A single tryptophan sits among the loop and helix residues of this site, sharing it with leucines, methionines and charged side chains of both signs. The site belongs to a putative transcription regulator from Bifidobacterium subtile, and the binder is an antibody Fv.

The target sequence is: MHAARMSVRHGEYCPLDCTLGILSGKWKSIIVCRLMHEPLHFGEIHRSIPSCPKRTLAMQLAELEEDGIVARQVEHEGAVIRTRHSLTESGASLATIVRQMDEWGMEYLSRLSTLPDKTVQAA

The starting design is: VH: EVQLVESGGGLVQPGGSLRLSCEASEISLRFYDLNWVRQAPGKGLEWVSIISIDGDIYYADSVKGRFTISRDNSKNTMYLQMNSLRAEDTAVYYCARSYPPSSRLFWGQGTLVTVSS VL: QSVLTQPPSVSAAPGQKVTISCSGSSSDVNILVLSWYQQLPGTAPKLLIYDAIFRPSGIPDRFSGSKSGTSATLGITGLQTGDEADYYCGTWDDSLKAFVFGGGTKLTVL

Modelled complex:
Amino acid sequence: MHAARMSVRHGEYCPLDCTLGILSGKWKSIIVCRLMHEPLHFGEIHRSIPSCPKRTLAMQLAELEEDGIVARQVEHEGAVIRTRHSLTESGASLATIVRQMDEWGMEYLSRLSTLPDKTVQAA
Amino acid sequence: EVQLVESGGGLVQPGGSLRLSCEASEISLRFYDLNWVRQAPGKGLEWVSIISIDGDIYYADSVKGRFTISRDNSKNTMYLQMNSLRAEDTAVYYCARSYPPSSRLFWGQGTLVTVSS
Amino acid sequence: QSVLTQPPSVSAAPGQKVTISCSGSSSDVNILVLSWYQQLPGTAPKLLIYDAIFRPSGIPDRFSGSKSGTSATLGITGLQTGDEADYYCGTWDDSLKAFVFGGGTKLTVL
């Protein structure tokens, strides 16, 4: 179920709330960005987000899989079992939006210290 | 225009000490990881130290025990205290801000430190 | 030895394309967060590409980044004389708890 965790308001439909719900969690937007280039094994993703605890990473990957954003494949390399994660078609389109949100955030942070101060220049 | 401005460089004798500052304009440093990176004359870039937004601190092996990074968010300034300076510490020192958990660095203009007798 | 290896120099004529490689020493080197920096003569480095493939605002699209395996590549098309610079790759190495740079590549436009 691709939208299993959507918040649906009684009597209203809000596609934006669906999108925000899919990206809920501290690490989901970052995980989506890491998968934009190619499919990755769990260890590769974790190495790229070292501050994310492994249990949290596994949980958020599972939620992204449940929402249809990430696909998971189990691979056997001899005696070793590894999981490979990739963006679905829906996941790839969402990743483009997330990258634009990252760019917006960088611009916002570059201006944040100047927003409250209206007492700028004495000549 | 956002600027990172390093200061405090100069000539110092081996074994001496120097304190570098990096002051930001038009941004607040409290939102960034902060780095020092140095470049010896005619050489490549060498990372020196980071202080993260959460206060975690790491150093290059070449400077551990001699250099101390710190930040004062109320003054919008990062510092590098350099003790027991050696000739091989001679370099232009850059401050750079980055976004956790990314390694994308945005650089200041640098300040020259010369360690010579 | 070096965590990131770059060729010491590359050259090409104006208008042509050049690529600069950055090779990680092992599969443990995190190429996914690798960034490219341009250092024009006498200036501070400037971010060109981040997370291997993304261009920050203000960087022309003739600069591009890619990765394959343990290597990253910077591509520059429509080469201009103003592109003569040193180019560095860099990434955070979590096992070393250190940021590491490649040795740099001098680009000459002939």

All structures and effects on binding described here come from computer prediction, and none from an experiment. Binder residues are marked HC for the heavy chain or LC for the light chain, numbered sequentially rather than by an antibody scheme, and unmarked residues are the target's. Each round makes one or more swaps in the template, meaning the best design so far.

Round 1 makes HC E26->I in CDR-H1, and with it in place the binder is predicted to bind about as before. The glutamate only grazes the target's S110, S113 and T114. The isoleucine hydrogen-bonds to S113 through its backbone, which requires no particular side chain. The starting design remains the template.

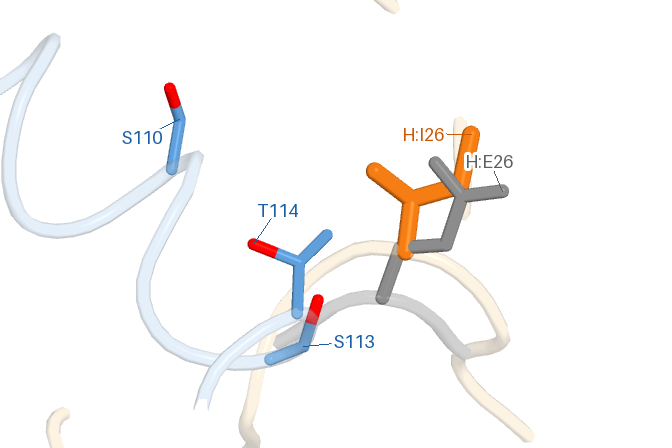
HC E26->I is shown with the old side chain in gray, the new one in orange, and target S110, S113 and T114 in blue. Only one of the repeated predictions is pictured each time, with dashes for its possible hydrogen bonds; a bond that most other predictions lack is treated as absent in the text.

Round 2 pairs HC F106->L with LC D94->T, which renders the binder less potent in the prediction. The phenylalanine, in CDR-H3, has no lasting contact with the target, while the aspartate, in CDR-L3, rests against P50. The variant cannot be placed reliably on the target, so there are no new contacts to show which swap does the harm. Neither is kept.

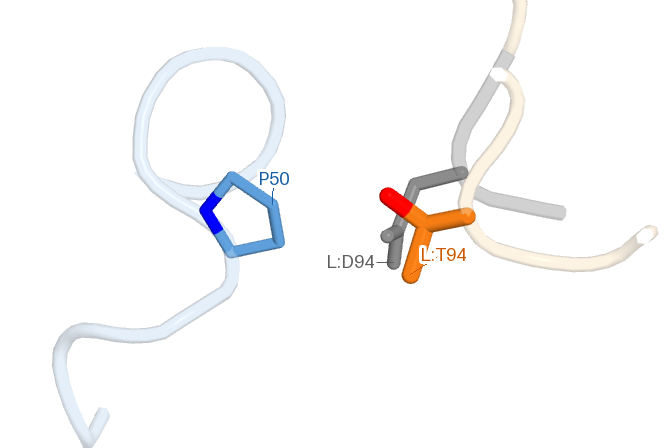
LC D94->T is shown beside target P50.

Round 3 combines LC N30->L, LC Y50->R and LC D94->V, and is likely a large setback. In the template, LC N30 lies against S48 and LC D94 against P50, while the framework residue LC Y50 hydrogen-bonds to D102 and touches M106. No dependable binding arrangement emerges for the variant. An arginine near the target's R99 could be repelled, but the blame cannot be divided among three simultaneous swaps.

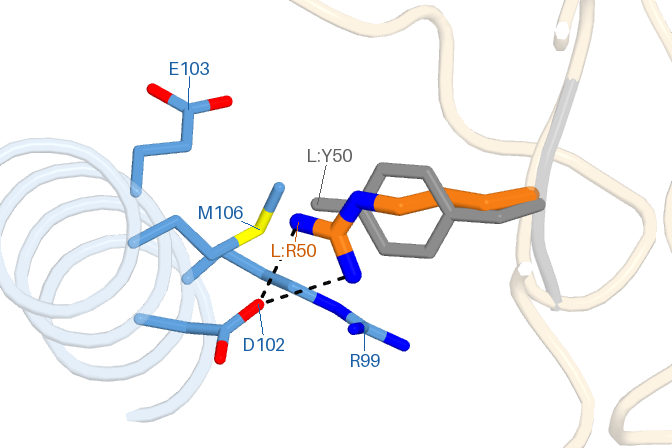
LC Y50->R is shown with target R99, D102, E103 and M106.

Round 4 tests HC R104->S alone, and the computed verdict is strongly destabilizing for binding. This CDR-H3 arginine forms a salt bridge with D102 and lies against M106. Serine has neither the charge nor the reach for those jobs, which probably explains why the variant finds no convincing position on the target. The arginine stays.

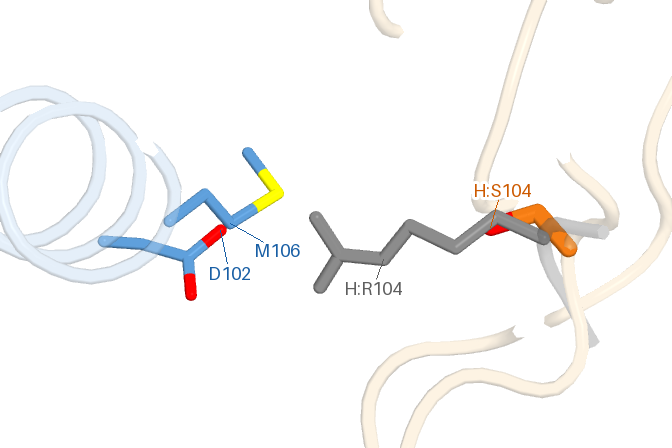
HC R104->S is shown with target D102 and M106.

Round 5 brings HC F31->G, HC P101->F and LC L32->Y, and once they are in, the binder is expected to hold the target more loosely. Glycine gives up the ring's packing against L109 and L112. The new phenylalanine reaches K26, W27 and S51, where proline only brushes R34. The tyrosine keeps the leucine's contacts with L40 and S48, adds R34 and H37, and hydrogen-bonds to E38.

Elsewhere, LC D28 loses its salt bridge to R47, LC Y50 loses its hydrogen bond to D102, and HC R104 ends up near the similarly charged R99. The losses apparently outweigh the new contacts, and all three swaps are dropped.

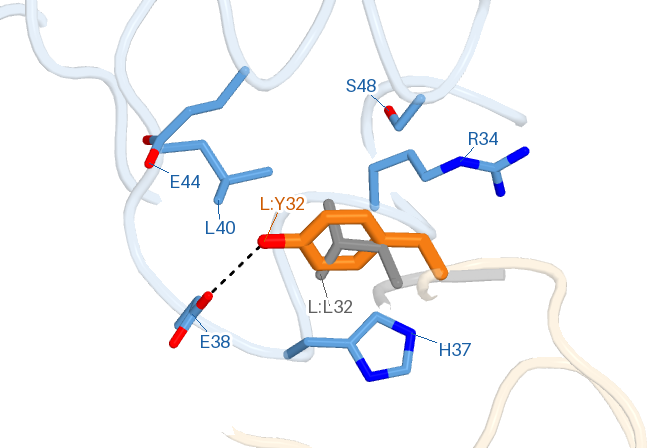
LC L32->Y is shown among target R34, H37, E38, L40, E44 and S48.

In round 6, LC F54->R renders the modelled binder far less potent. The CDR-L2 phenylalanine sits against M36 and R99, whereas the arginine variant yields no trustworthy complex. A neutral ring can pack along the hydrocarbon stem of a target arginine, so replacing it with another positive charge plausibly turns attraction into repulsion. The template is unchanged.

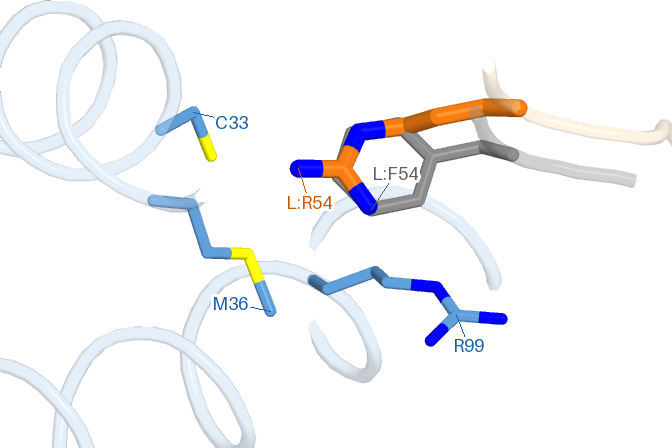
LC F54->R is shown with target C33, M36 and R99.

Round 7, HC S28->K with LC S27->Y, is likely a wash. The lysine touches S113 just as the serine does. In CDR-L1, a glancing contact with R47 becomes a hydrogen bond from the tyrosine's backbone. LC V33 gains a contact with R34, but LC D28 loses its salt bridge to R47. These changes may cancel, and neither swap is retained.

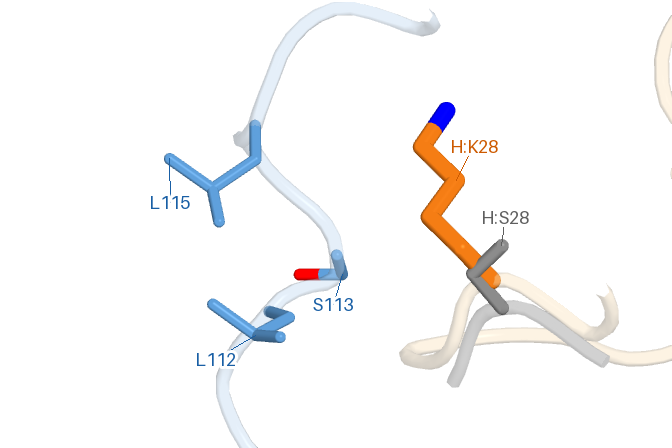
HC S28->K is shown near target L112, S113 and L115.

Round 8 makes HC I27->S and HC P100->S, and the predicted verdict is stabilizing for binding. The isoleucine leans on S110 and bonds to S113 through its backbone. Its replacement hydrogen-bonds to the backbone of S110, and HC V2 now packs against that residue too. A small polar side chain may suit this serine-rich stretch of helix. HC position 100 has no steady target contact either way, though removing a proline could relax CDR-H3, so neither swap earns sole credit. Both enter the template.

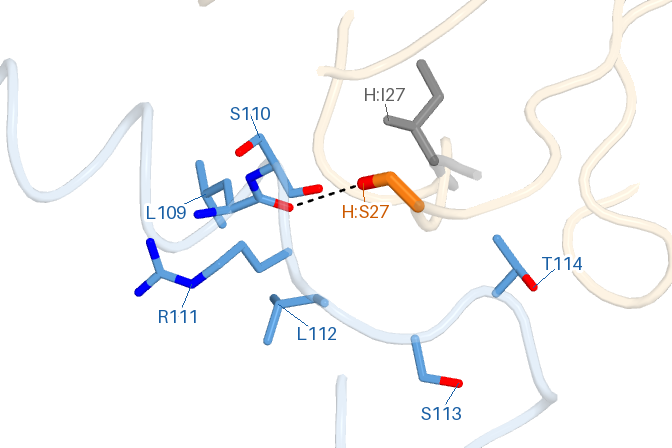
HC I27->S is shown along the target stretch from L109 to T114.

Round 9 introduces HC S28->N, HC Y99->M and LC F54->L, after which the binder is predicted to bind much more loosely. The asparagine loses a backbone-to-backbone hydrogen bond with L112 and only skims S113. Methionine preserves the tyrosine's contact with M106, but the leucine leaves M36 and hardly reaches R99. Three other contacts also go: HC S27 with S110, HC R104 with M106, and LC L32 with R34. The loosening spans both chains and cannot be pinned on one swap. None is carried forward.

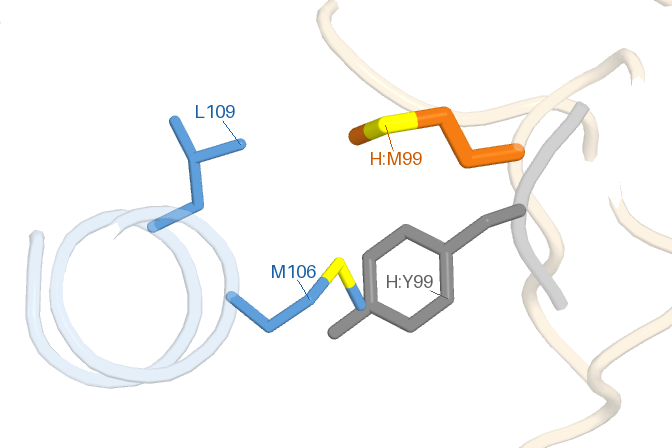
HC Y99->M is shown with target M106 and L109.

In round 10, LC S27->H leaves the binder's computed potency about where it is. Serine and histidine alike only graze R47, suggesting that this side chain lies at the rim of the interface and contributes little. The template keeps its serine.

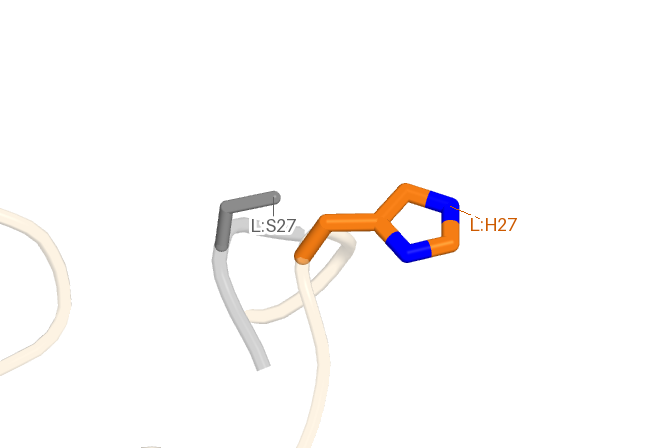
LC S27->H is shown with no target residue close enough to draw.

Round 11, LC I53->Y, is likely an improvement. Both side chains lie against H37, but tyrosine also hydrogen-bonds to E38. A ring tipped with a hydroxyl seems well matched to a histidine beside a glutamate. Around it, LC D51 gains a salt bridge with R34, LC F54 reaches H37, and LC V33 packs against S48 as LC N30 ceases to. This lone swap owns the gain and joins the template.

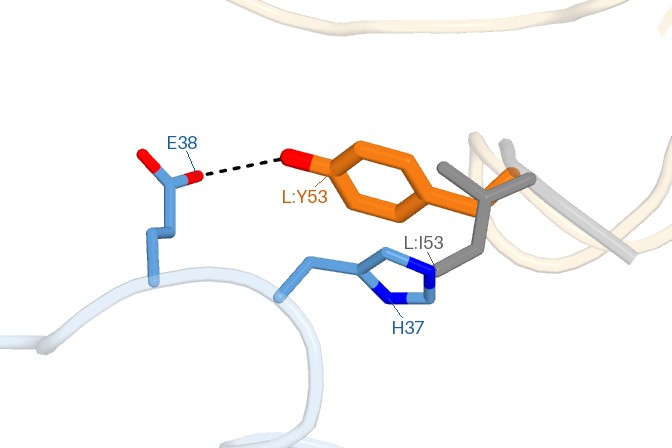
LC I53->Y is shown with target H37 and E38.

Round 12 tries LC F54->K, and the modelled verdict is destabilizing for binding. Of the ring's three partners, M36, H37 and R99, lysine retains only R99. The backbone of LC R55 gains a hydrogen bond to R99, while HC R104 comes away from M106. As with the earlier arginine, a positive charge beside R99 is a plausible cause. The phenylalanine stays.

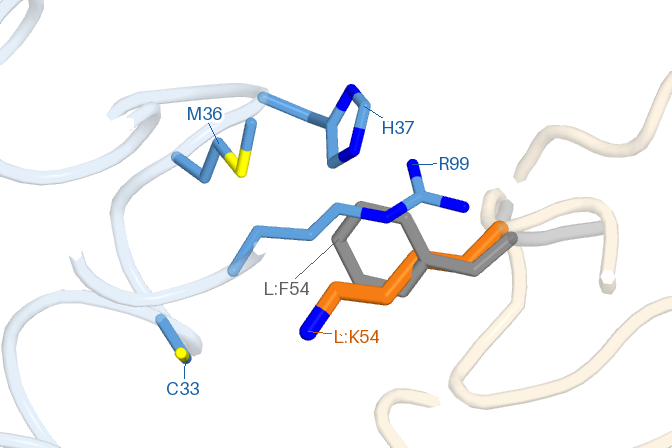
LC F54->K is shown with target C33, M36, H37 and R99.

Round 13 makes HC I53->T, HC P101->Y and LC N30->S, and with these the binder is expected to grip the target more tightly. Where proline merely brushes R34 and S48, tyrosine packs against W27 and I30, hydrogen-bonds to K26, and bonds to R34 through its backbone. The serine trades the asparagine's hydrogen bond to the R47 backbone for packing against R47 and S48. HC position 53 makes no steady contact before or after.

The tyrosine is the most tempting explanation, since it covers a hydrophobic patch while satisfying a polar neighbor, but no variant isolates it. All three swaps pass into the template.

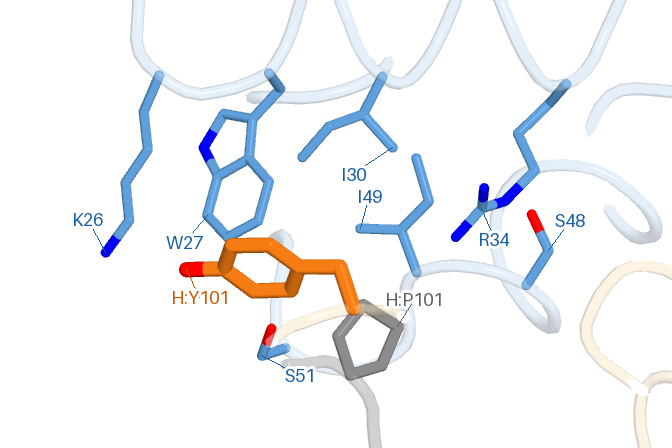
HC P101->Y is shown among target residues including K26, W27, I30 and R34.

In round 14, HC E26->I, LC I31->L and LC F54->I render the binder neither more nor less potent in the prediction. HC position 26 loses the backbone hydrogen bond to S113 that it has in this template, and LC position 31 stays out of steady contact. LC I54 keeps R99 but gives up M36 and H37, while LC V33 leaves S48 and HC R104 approaches the positive R99. The contacts do not explain why these losses cost so little. The template stands.

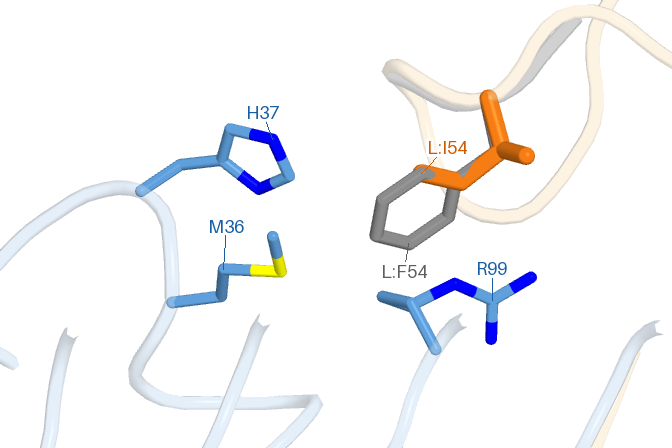
LC F54->I is shown with target M36, H37 and R99.

Round 15, HC F31->E with LC Y53->I, is likely a severe setback. The phenylalanine covers L109 and L112 and the tyrosine lies against H37, and without them the binder's placement becomes uncertain. One swap would press a charge against two leucines, and the other reverses the gain of round 11. Both may contribute, and both are discarded.

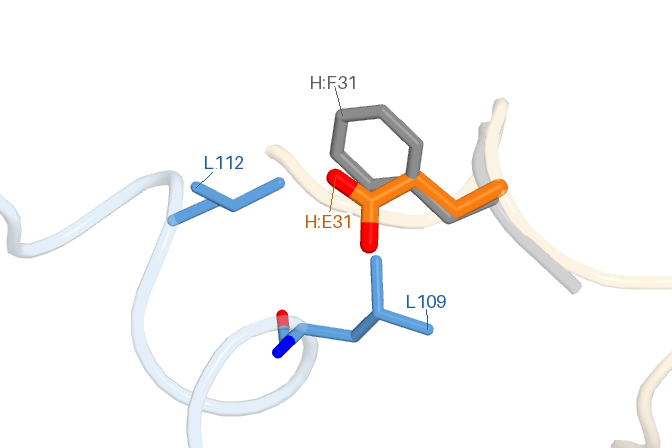
HC F31->E is shown laid onto the earlier design's pose, beside target L109 and L112.

Round 16 makes HC S28->T, HC R30->K and LC F54->I, and the computed verdict is neutral for binding. Threonine packs against L112 where serine only grazes S113, and lysine forms a salt bridge with D117 where arginine has no steady partner. The isoleucine again keeps only R99, and LC V33 again leaves S48. The heavy-chain gains may offset these losses, or isoleucine may simply be adequate here. The swaps are not kept.

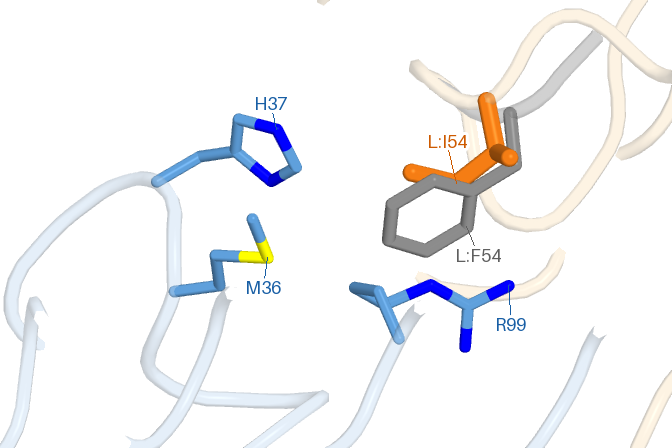
LC F54->I is shown in this variant beside target M36, H37 and R99.

The best design overall is the template from round 13, which is predicted to bind far better than the start. It carries HC I27->S, HC I53->T, HC P100->S, HC P101->Y, LC N30->S and LC I53->Y.

Its sequence is: VH: EVQLVESGGGLVQPGGSLRLSCEASESSLRFYDLNWVRQAPGKGLEWVSIISTDGDIYYADSVKGRFTISRDNSKNTMYLQMNSLRAEDTAVYYCARSYSYSSRLFWGQGTLVTVSS VL: QSVLTQPPSVSAAPGQKVTISCSGSSSDVSILVLSWYQQLPGTAPKLLIYDAYFRPSGIPDRFSGSKSGTSATLGITGLQTGDEADYYCGTWDDSLKAFVFGGGTKLTVL

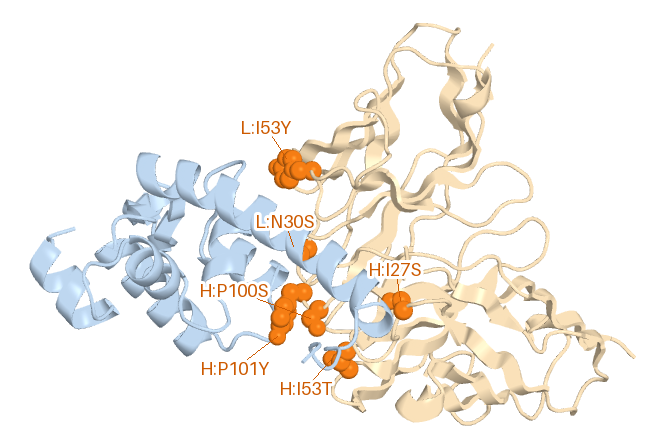
The whole final complex is shown with the target in pale blue, the binder in pale orange, and the side chains that differ from the start as orange spheres.

Along the target helix from R99 to S113, the predictions favor side chains that match the local chemistry. Arginine at HC 104 pairs with D102, and aromatic rings at HC 99 and HC 31 cover M106, L109 and L112. LC Y50 supplies a hydrogen bond, to D102 at first and to R99 in the final design. A small polar residue at HC 27 appears to suit S110, though it is tested only together with serine at HC 100.

Across the rest of the site, the predictions favor tyrosine at LC 53 against H37, although its hydrogen bond to E38 does not persist in the final design. They probably also favor tyrosine at HC 101 against K26, W27 and I30. LC 54 is best left uncharged and hydrophobic, with phenylalanine making the fullest contact and isoleucine tolerated alongside other swaps. CDR-L1 lies over L40, R47 and S48, LC K67 pairs with E38 and E44, and LC D94 rests on P50.

The clearest things to avoid, according to the predictions, are a positive charge at LC 54 and trimming HC R104 to serine. Replacing HC F31, LC Y50 or LC D94 also looks risky, though that evidence comes only from combined swaps. Changes at HC 26, HC 28 and LC 27 bring no predicted gain, even when they add a contact.